The starting design was a 121-residue nanobody (VHH) directed at an antitoxin Xre-like helix-turn-helix domain-containing protein from Alteromonadaceae. All structures and binding effects described here came from computation, not from experiment. Residues are numbered sequentially along each chain, not by an antibody scheme.

Target: MTRHDRTVEQPEQFDTAQVAKTSLKVFFNICDKWGLNTDEALRLMGEPSRDTFTKWKQGGATKLTQDQLARVSITLGVYKALRLLFPTTEQAHGWINKPSTHFGGKPAREYFCIGNLTNMLDLRKYLDSVIHSN

Starting design: QVQLVESGGGLVQAGGSLRLSCAASGYTDSFFVRGWFRQAPGKEREGVAAMFLGFDVTLYADSVKGRFTISRDKGKNTVYLQMDSLKPEDTATYYCAALVLEGFKLRFLQWGQGTQVTVSS

Folding the sequences together gives this model.
């Protein structure tokens, strides 16, 4: 009698570390879709060692710091916002590379990929405001 | 609104195979996660496999790695769970779920009705 078990709590049945590793794989897929180079992706992740970064790309990440988790989450959030704003994947993937009046005629990619958390959060907030504007 | 319809459960002998299907109707976002969860009598519901749609990125519980494979058919908006080398301990009700990733936590949007899988020795 529990076919529609909406009362079951959020399952913590997937290990949190496994979810984090999987989200990091999604992060790298997003970087590829945006055409980011290695230096840009390193800056987004707070400039870990290149050995660490290489291991992450190979699926070898075991633990991320809270800062690194936040950076992955913000990046996924920016990608999600763009997919909501644009009707095609091509437009969504390309927007970060196009000149933006909000960023002084420069691509948001330049601002975002400076890699300080403030810039990353600013882009996330900007896109949220665009989604919710009239 | 997403509606999920599971199928493919049944009775099978140990060592056998089953393929579960989860057809979704309604909107699908590339950030949605489609997952399989199971609950055996007297046990808590546990995650089995999940797929991040749009990225073809998958996640498996350790207990099923190498035996179960999650896949999808984009044209039919359907996710599958291929279950090979089945063991009696795989006996459970299997549920499909639609989820989103928020802050490294999976948030449930919708559950299916469940389909029974029974593995006899």
């Amino acid at each position: 009698m529990t076919r529609h078990d909406r009362t079951v709590e959020q399952p913590e049945q997937f290990d949190t570390a496994q979810v984090a590793k999987t989200s990091l794989k999604v992060f790298f897929n997003i970087c590829d879709k945006w055409g980011l180079n290695t230096d840009e992706a390193l800056r987004l992740m707070g400039e870990p060692s290149r050995d660490t970064f290489t291991k992450w790309k190979q699926g070898g990440a075991t633990k991320l710091t809270q800062d690194q988790l936040a950076r992955v989450s913000i990046t996924l959030g920016v990608y999600k916002a763009l997919r909501l704003l644009f009707p095609t994947t091509e437009q969504a993937h390309g927007w970060i590379n196009k000149p933006s009046t909000h960023f002084g005629g420069k691509p948001a990619r330049e601002y975002f990929c400076i890699g300080n958390l403030t810039n990353m959060l600013d882009l996330r907030k900007y896109l949220d405001s665009v989604i919710h504007s009239n | 609104q997403v509606q999920l319809v599971e199928s493919g459960g049944g009775l099978v002998q140990a060592g056998g195979s089953l393929r579960l299907s989860c057809a979704a109707s309604g909107y699908t976002d590339s950030f949605f996660v489609r997952g399989w969860f199971r609950q055996a009598p007297g046990k808590e519901r546990e995650g089995v496999a999940a797929m991040f749609l749009g990225f073809d990125v998958t996640l498996y519980a350790d207990s099923v790695k190498g035996r179960f494979t999650i896949s999808r058919d984009k044209g039919k908006n359907t996710v599958y769970l291929q279950m090979d080398s089945l063991k009696p301990e795989d006996t459970a009700t299997y549920y499909c779920a639609a989820l989103v990733l928020e802050g490294f936590k999976l948030r449930f949007l919708q559950w299916g009705q469940g389909t029974q899988v029974t593995v006899s020795s």

The nanobody lay across a helical face of the target. In CDR2, Phe52, Phe55 and Val57 covered the stretch around target Val26, while Phe104 of CDR3 rested against target Ala20, Ser23, Leu69, Val72 and Ser73. Ser30 and Phe31 of CDR1 met the region around target Arg83. Binder Phe37, Ala50, Leu59 and Leu106 surrounded Phe14 in a target loop, and the framework hydrogen-bonded to target Gln18 through Asp62 and the Tyr60 backbone.

Each mutant was built from, and compared with, the best design so far, called the reference. Substitutions always refer to the binder.

## Mutant 1: Val57Tyr + Leu59Tyr

In CDR2, Val57 had touched target Thr22, Lys25 and Val26, and Leu59 target Phe14 and Gln18. Of the two designs, the reference was predicted to be by far the better binder. The mutant had no reliable docking position. Two large rings may have crowded a snug surface, though neither was tested alone.

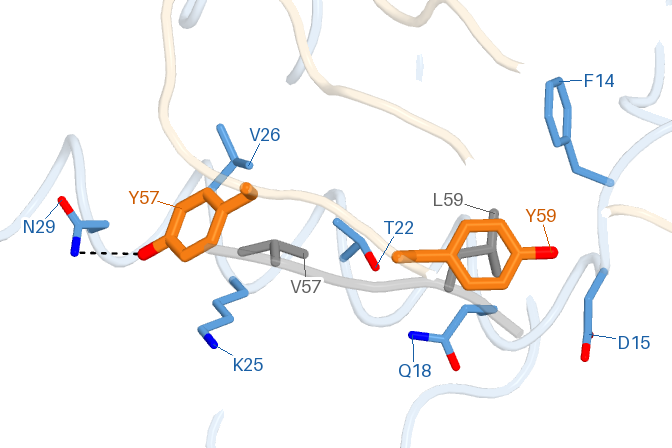
Val57Tyr + Leu59Tyr near target Phe14, Gln18, Thr22 and Val26, with old side chains gray, new ones orange and target residues blue. Here and below, any dashes link polar atoms that lie close in one sampled model; the text follows the consensus of the predictions, so the two can differ.

## Mutant 2: Ser30Tyr + Leu106Lys

Ser30 in CDR1 had hydrogen-bonded to target Arg83, and Leu106 in CDR3 had leaned on target Phe14. Compared with the reference, the pair produced much looser predicted binding. The complex could not be placed with confidence. A charge in the hydrophobic surroundings of Phe14 was a plausible cause, but the two effects were not separated.

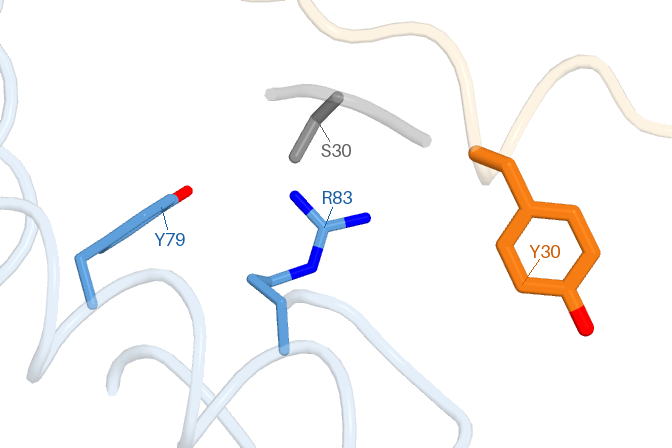
Ser30Tyr near target Tyr79 and Arg83, with the mutant laid onto the earlier design's pose.

## Mutant 3: Arg107Thr

Arg107 in CDR3 had made no lasting contact with the target. With Arg107Thr, the modelled complex seemed about as tightly bound, and the reference stayed. Threonine also stood clear of the target, and binder Phe104 lost touch with target Ala20. The arginine apparently contributed little.

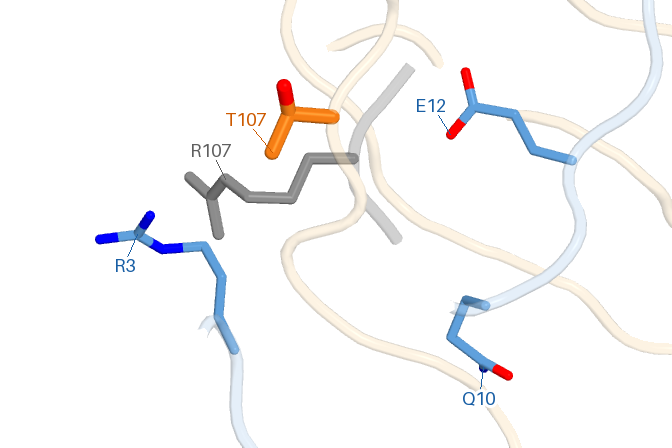
Arg107Thr with target Arg3, Gln10 and Glu12.

## Mutant 4: Phe104Gln

The CDR3 ring of Phe104 had lain against target Ala20, Ser23, Leu69, Val72 and Ser73. Our model suggested that Phe104Gln hardly affected recognition, so it was not kept. The nanobody shifted, and glutamine met target Thr16, Ala20 and Leu69. Binder Arg45 and Trp111 reached target Pro11, and the Leu106 backbone hydrogen-bonded to target Gln13. These gains may have offset the lost aromatic packing.

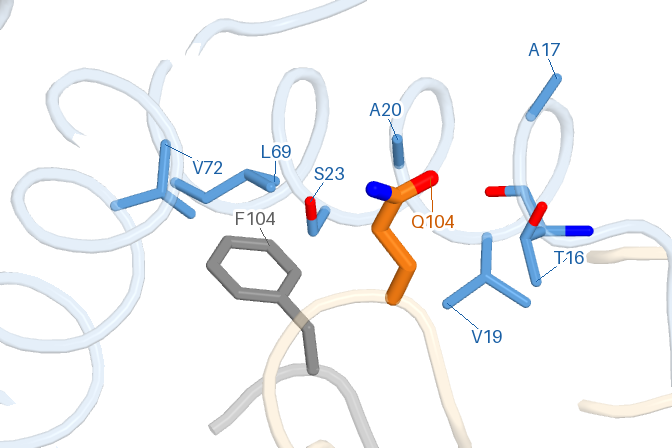
Phe104Gln among target Thr16, Ala20, Ser23, Leu69 and Val72.

## Mutant 5: Phe31Ile + Arg107Phe

Phe31 in CDR1 had rested on target Tyr79, Lys80 and Arg83, while Arg107 had no steady partner. Between reference and mutant, the better predicted binder was the reference. Ile31 fell out of contact, and Phe107 only grazed target Arg6 and Gln10. Losing a flat ring against those long side chains was the likelier cost, although it was not isolated.

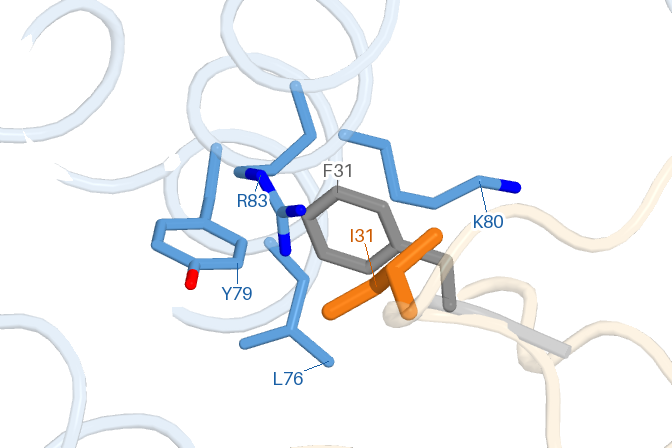
Phe31Ile beside target Leu76, Tyr79, Lys80 and Arg83.

## Mutant 6: Leu106Pro

Leu106 had formed part of the cluster around target Phe14. Set against the reference, Leu106Pro gave far looser computed binding, and no dependable pose emerged. Proline restricts the backbone and removes its amide hydrogen, so it may have distorted CDR3, a more disruptive change than merely shortening a side chain.

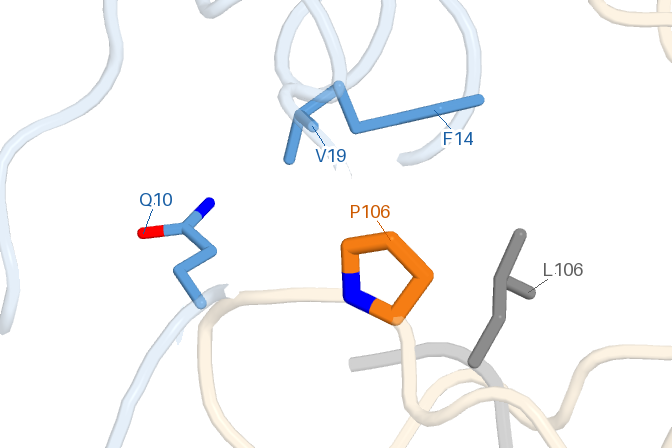
Leu106Pro near target Gln10, Phe14 and Val19.

## Mutant 7: Gln110Arg

Gln110, at the end of CDR3, had sat outside the interface. With Gln110Arg, the predicted complex seemed just as tightly bound, leaving the reference in place. Arginine found no stable partner, which probably made its charge unimportant. Elsewhere, binder Val57 slipped off target Thr22.

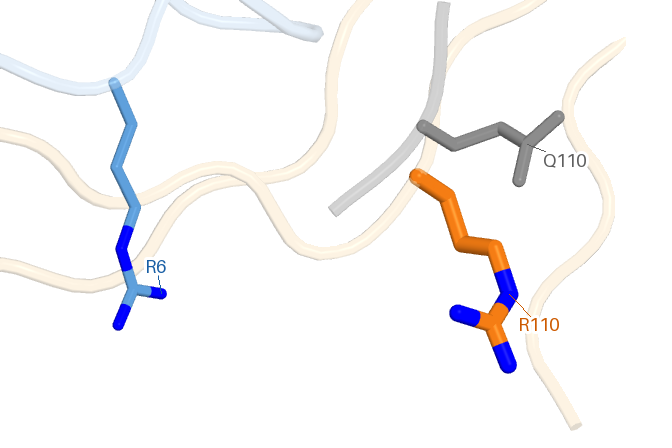
Gln110Arg with target Arg6.

## Mutant 8: Arg107Ser + Phe108Thr

In CDR3, Arg107 had been free of the target and Phe108 had touched target Gln10. Our model suggested that the pair left recognition essentially unchanged, and it was set aside. The pose moved, Ser107 made no steady contact, and Thr108 just brushed Gln10. Packing at this edge appeared dispensable.

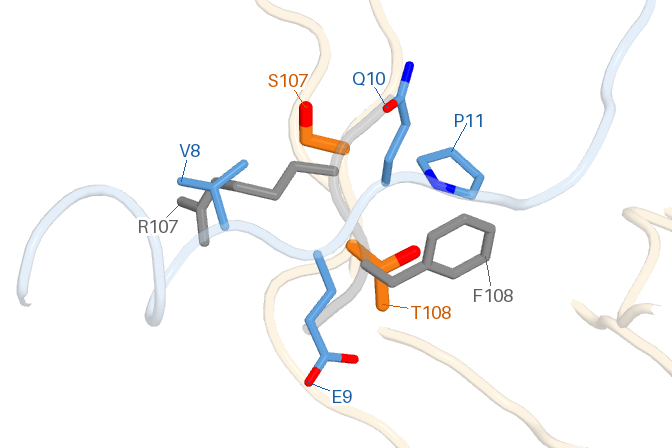
Arg107Ser + Phe108Thr beside target Val8, Glu9, Gln10 and Pro11.

## Mutant 9: Leu59Phe

Leu59 had fitted against target Phe14 and Gln18. Of the two designs, the reference was expected to bind better. Phe59 kept both partners and added target Thr22, but binder Val57 lost Thr22, and binder Phe104 lost target Ala20 and Ser23. The ring may have wedged other parts of the interface apart, consistent with the poor showing of the mutant containing Tyr59.

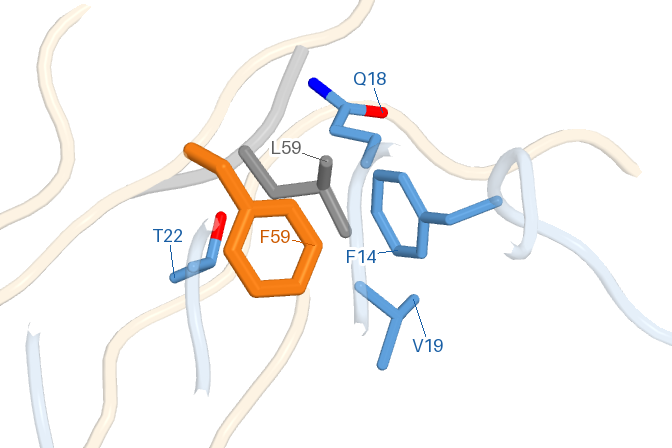
Leu59Phe against target Phe14, Gln18, Val19 and Thr22.

## Mutant 10: Gly54Asp

Gly54 in CDR2 had only skimmed target Lys33. Relative to the reference, Gly54Asp produced tighter predicted binding, and this mutant became the new reference. The aspartate lay against target Tyr79 and Arg83, hydrogen-bonding to the first and forming a salt bridge with the second. In CDR3, Leu101 gained target Val26 and the Gly103 backbone hydrogen-bonded to target Ser23, while binder Val57 lost target Thr22. A short carboxylate probably suited this spot because it could engage a hydroxyl and a positive charge together.

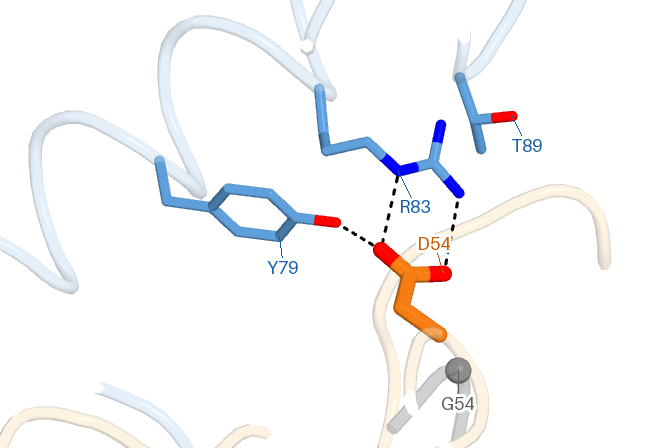
Gly54Asp beside target Tyr79 and Arg83.

## Mutant 11: Leu101Ile

In the Asp54 reference, Leu101 of CDR3 had touched target Ser23, Val26 and Leu76. With Leu101Ile, the modelled complex seemed equally tight, and leucine was retained. Isoleucine held only Leu76. Binder Phe104 gained target Thr16 but lost target Ser23, Leu64 and Val72. The contacts did not explain why this thinner packing cost so little.

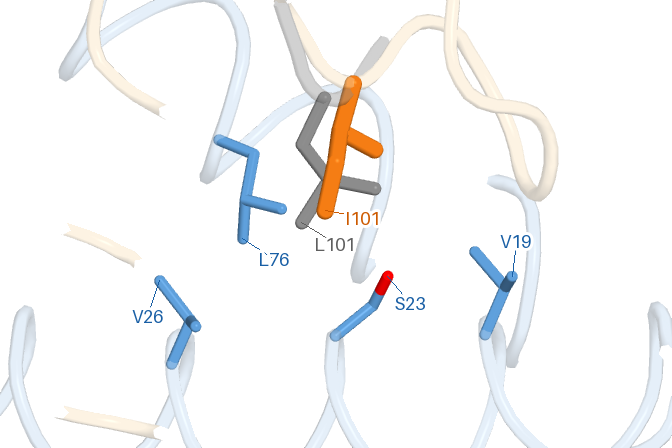
Leu101Ile near target Ser23, Val26 and Leu76.

## Mutant 12: Leu106Ala

Leu106 had continued to rest on target Phe14. Our model suggested that Leu106Ala made little difference to recognition, and it was not adopted. Alanine had no steady contact, and binder Leu101 lost its hold on target Ser23, Val26 and Leu76. The leucine's bulk thus seemed optional, so the earlier proline and lysine results more likely reflected what was introduced than what was removed.

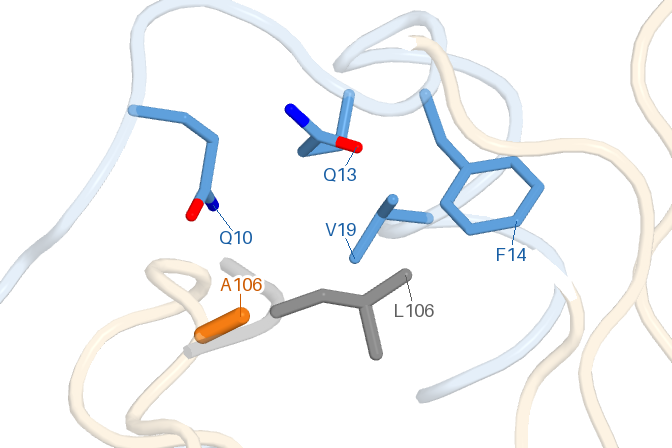
Leu106Ala near target Gln10, Gln13, Phe14 and Val19.

## Mutant 13: Ser30Tyr

By this stage, Ser30 no longer had a steady partner on the target. Neither the reference nor the mutant was predicted to be the better binder, so serine stayed. Tyr30 reached target Leu84 without evident benefit. Its tolerance cast suspicion on Lys106 in mutant 2, although that reference had lacked Asp54.

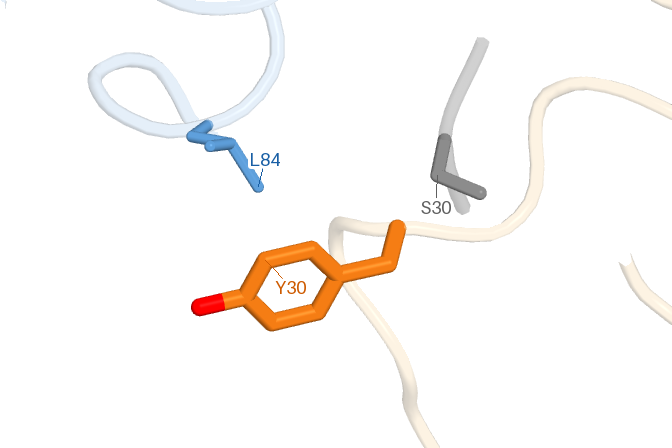
Ser30Tyr near target Leu84, with the old binder laid onto the new pose.

## Mutant 14: Phe52Tyr + Arg107Glu

Phe52 in CDR2 had lain on target Val26 and Tyr79, and Arg107 had remained unengaged. Compared with the reference, the pair produced tighter computed binding, and both substitutions joined Asp54 in the new reference. Tyr52 kept the same partners, Glu107 lightly touched target Arg3 and Gln10, and binder Leu101 lost target Val26. The charge reversal may have suited nearby Arg3, but the contacts offered no clear explanation, and neither substitution could be credited alone.

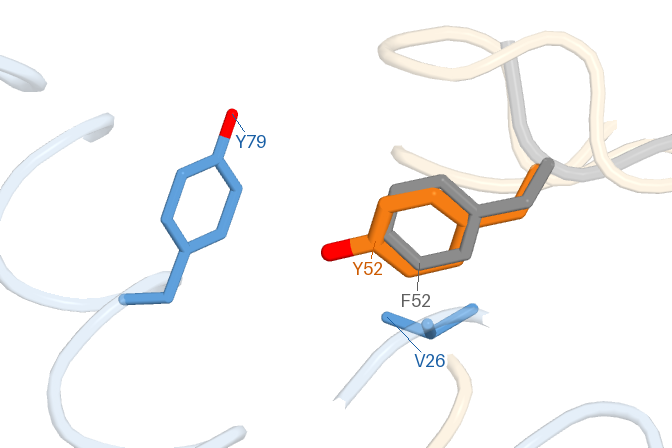
Phe52Tyr against target Val26 and Tyr79.

## Mutant 15: Val57Ile

Val57 had been touching target Lys25 and Val26. With Val57Ile, the predicted complex seemed no more or less tightly bound, and valine remained. Isoleucine kept both contacts, suggesting room for a slightly larger aliphatic group. Elsewhere, binder Glu46 approached the like-charged target Glu12, and binder Phe32 lost target Leu84.

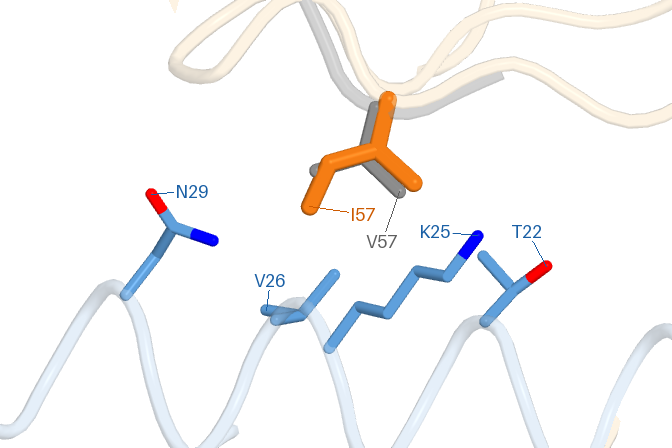
Val57Ile near target Thr22, Lys25, Val26 and Asn29.

## Mutant 16: Phe104Pro + Glu107Gly

Phe104 had covered target Ala20, Ser23, Leu64, Leu69 and Val72, while Glu107 had grazed target Arg3 and Gln10. Our model suggested that the pair hindered recognition, and it was dropped. Neither new residue held the target, and binder Glu102 lost its salt bridge to target Lys80. Since glutamine had been tolerated at 104, altered loop shape, from proline, glycine or both, may have mattered more than the missing ring.

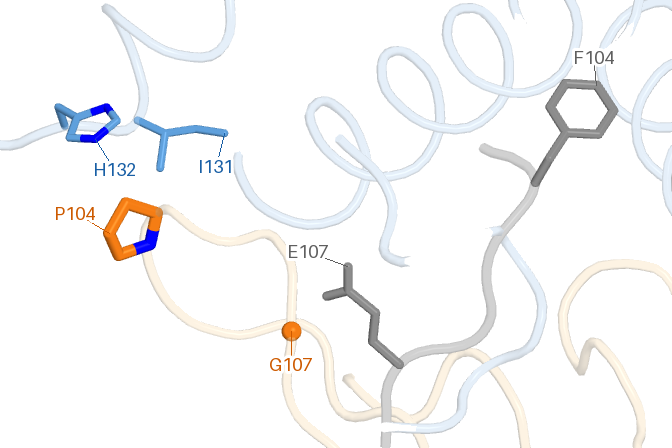
Phe104Pro + Glu107Gly with target Ile131 and His132, the old binder laid onto the new pose.

## Mutant 17: Gly103Ile

Gly103 in CDR3 had hydrogen-bonded through its backbone to target Ser23. Of the two designs, the reference was by far the better predicted binder. Ile103 pressed against target Ser23, Val72 and Leu76, but the hydrogen bond was gone. Binder Tyr52 gained target Thr22, whereas binder Leu101 lost Ser23 and Phe104 lost target Leu64. Glycine probably allowed a close approach or backbone turn that a branched side chain could not.

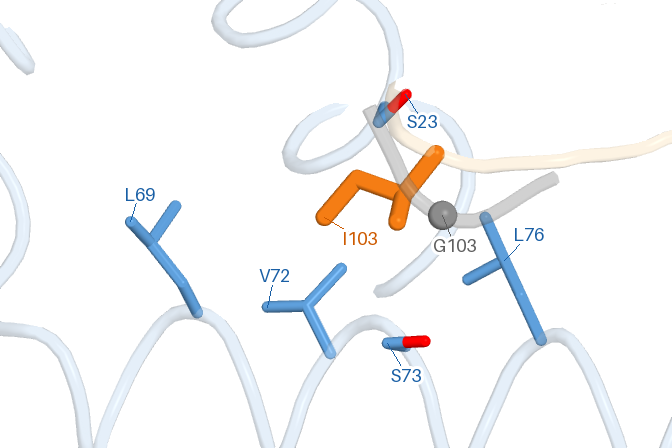
Gly103Ile among target Ser23, Val72 and Leu76.

## Mutant 18: Phe32Ser + Glu102Thr

Phe32 in CDR1 had rested on target Lys80, Arg83 and Leu84, and Glu102 in CDR3 had formed a salt bridge with Lys80. Against the reference, the pair produced roughly equivalent predicted binding and was not carried forward. Ser32 only brushed Lys80, and Thr102 had no steady contact. The contacts left this tolerance unexplained, although exposed salt bridges often contribute little.

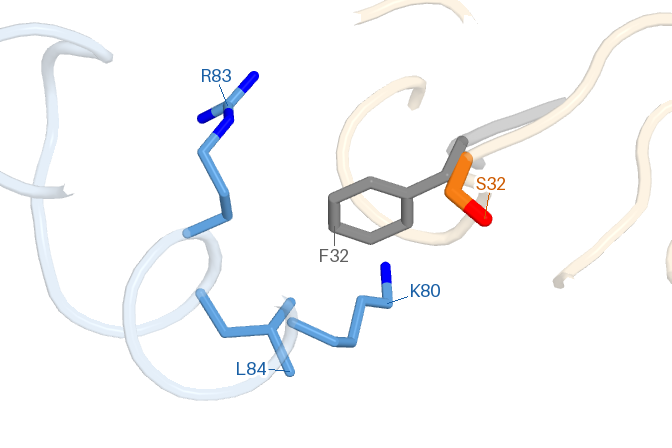
Phe32Ser near target Lys80, Arg83 and Leu84.

## The final design and the target's preferences

The best design overall was mutant 14, carrying Phe52Tyr + Gly54Asp + Arg107Glu. It was predicted to bind far better than the starting design, with a confidently modelled interface.

Final design: QVQLVESGGGLVQAGGSLRLSCAASGYTDSFFVRGWFRQAPGKEREGVAAMYLDFDVTLYADSVKGRFTISRDKGKNTVYLQMDSLKPEDTATYYCAALVLEGFKLEFLQWGQGTQVTVSS

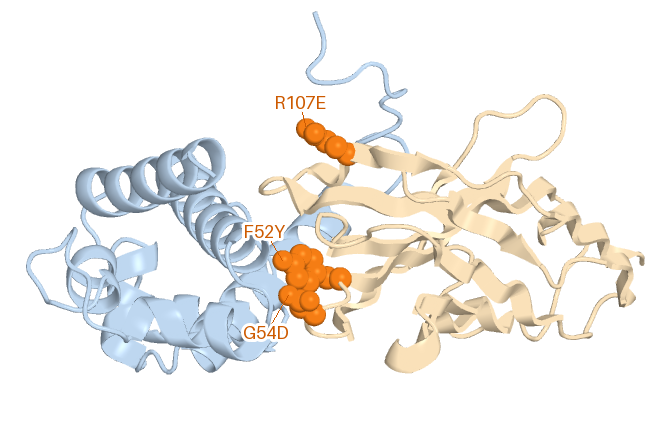
The whole final complex, with the target pale blue, the binder pale orange and side chains differing from the start as orange spheres.

The predictions favored a short acidic side chain at binder position 54, facing target Tyr79 and Arg83, the only single substitution to bring a gain. Tyr52 and Glu107 were favored as a pair. Next to Asp54, the aromatic Tyr52 and Phe55 covered target Val26 and Tyr79, with valine or isoleucine suitable at 57. Leucine was preferred at 59, helping binder Phe37 and Ala50 enclose target Phe14. Phe55 and the framework contacts, including the hydrogen bonds to target Gln18, were present in both the starting and final designs but were never varied.

In CDR3, the predictions favored glycine at 103, with its backbone against target Ser23. Phe104 covered the patch around target Leu69, yet glutamine was tolerated there, as were isoleucine at 101 and alanine at 106. They argued against an aromatic ring at 59, a bulky residue at 103 and proline at 106, and less certainly against lysine at 106, proline at 104 and, in the starting pose, removal of the Phe31 ring. Overall, the modelled target rewarded a well-placed negative charge and an undisturbed CDR3 backbone more than added hydrophobic bulk.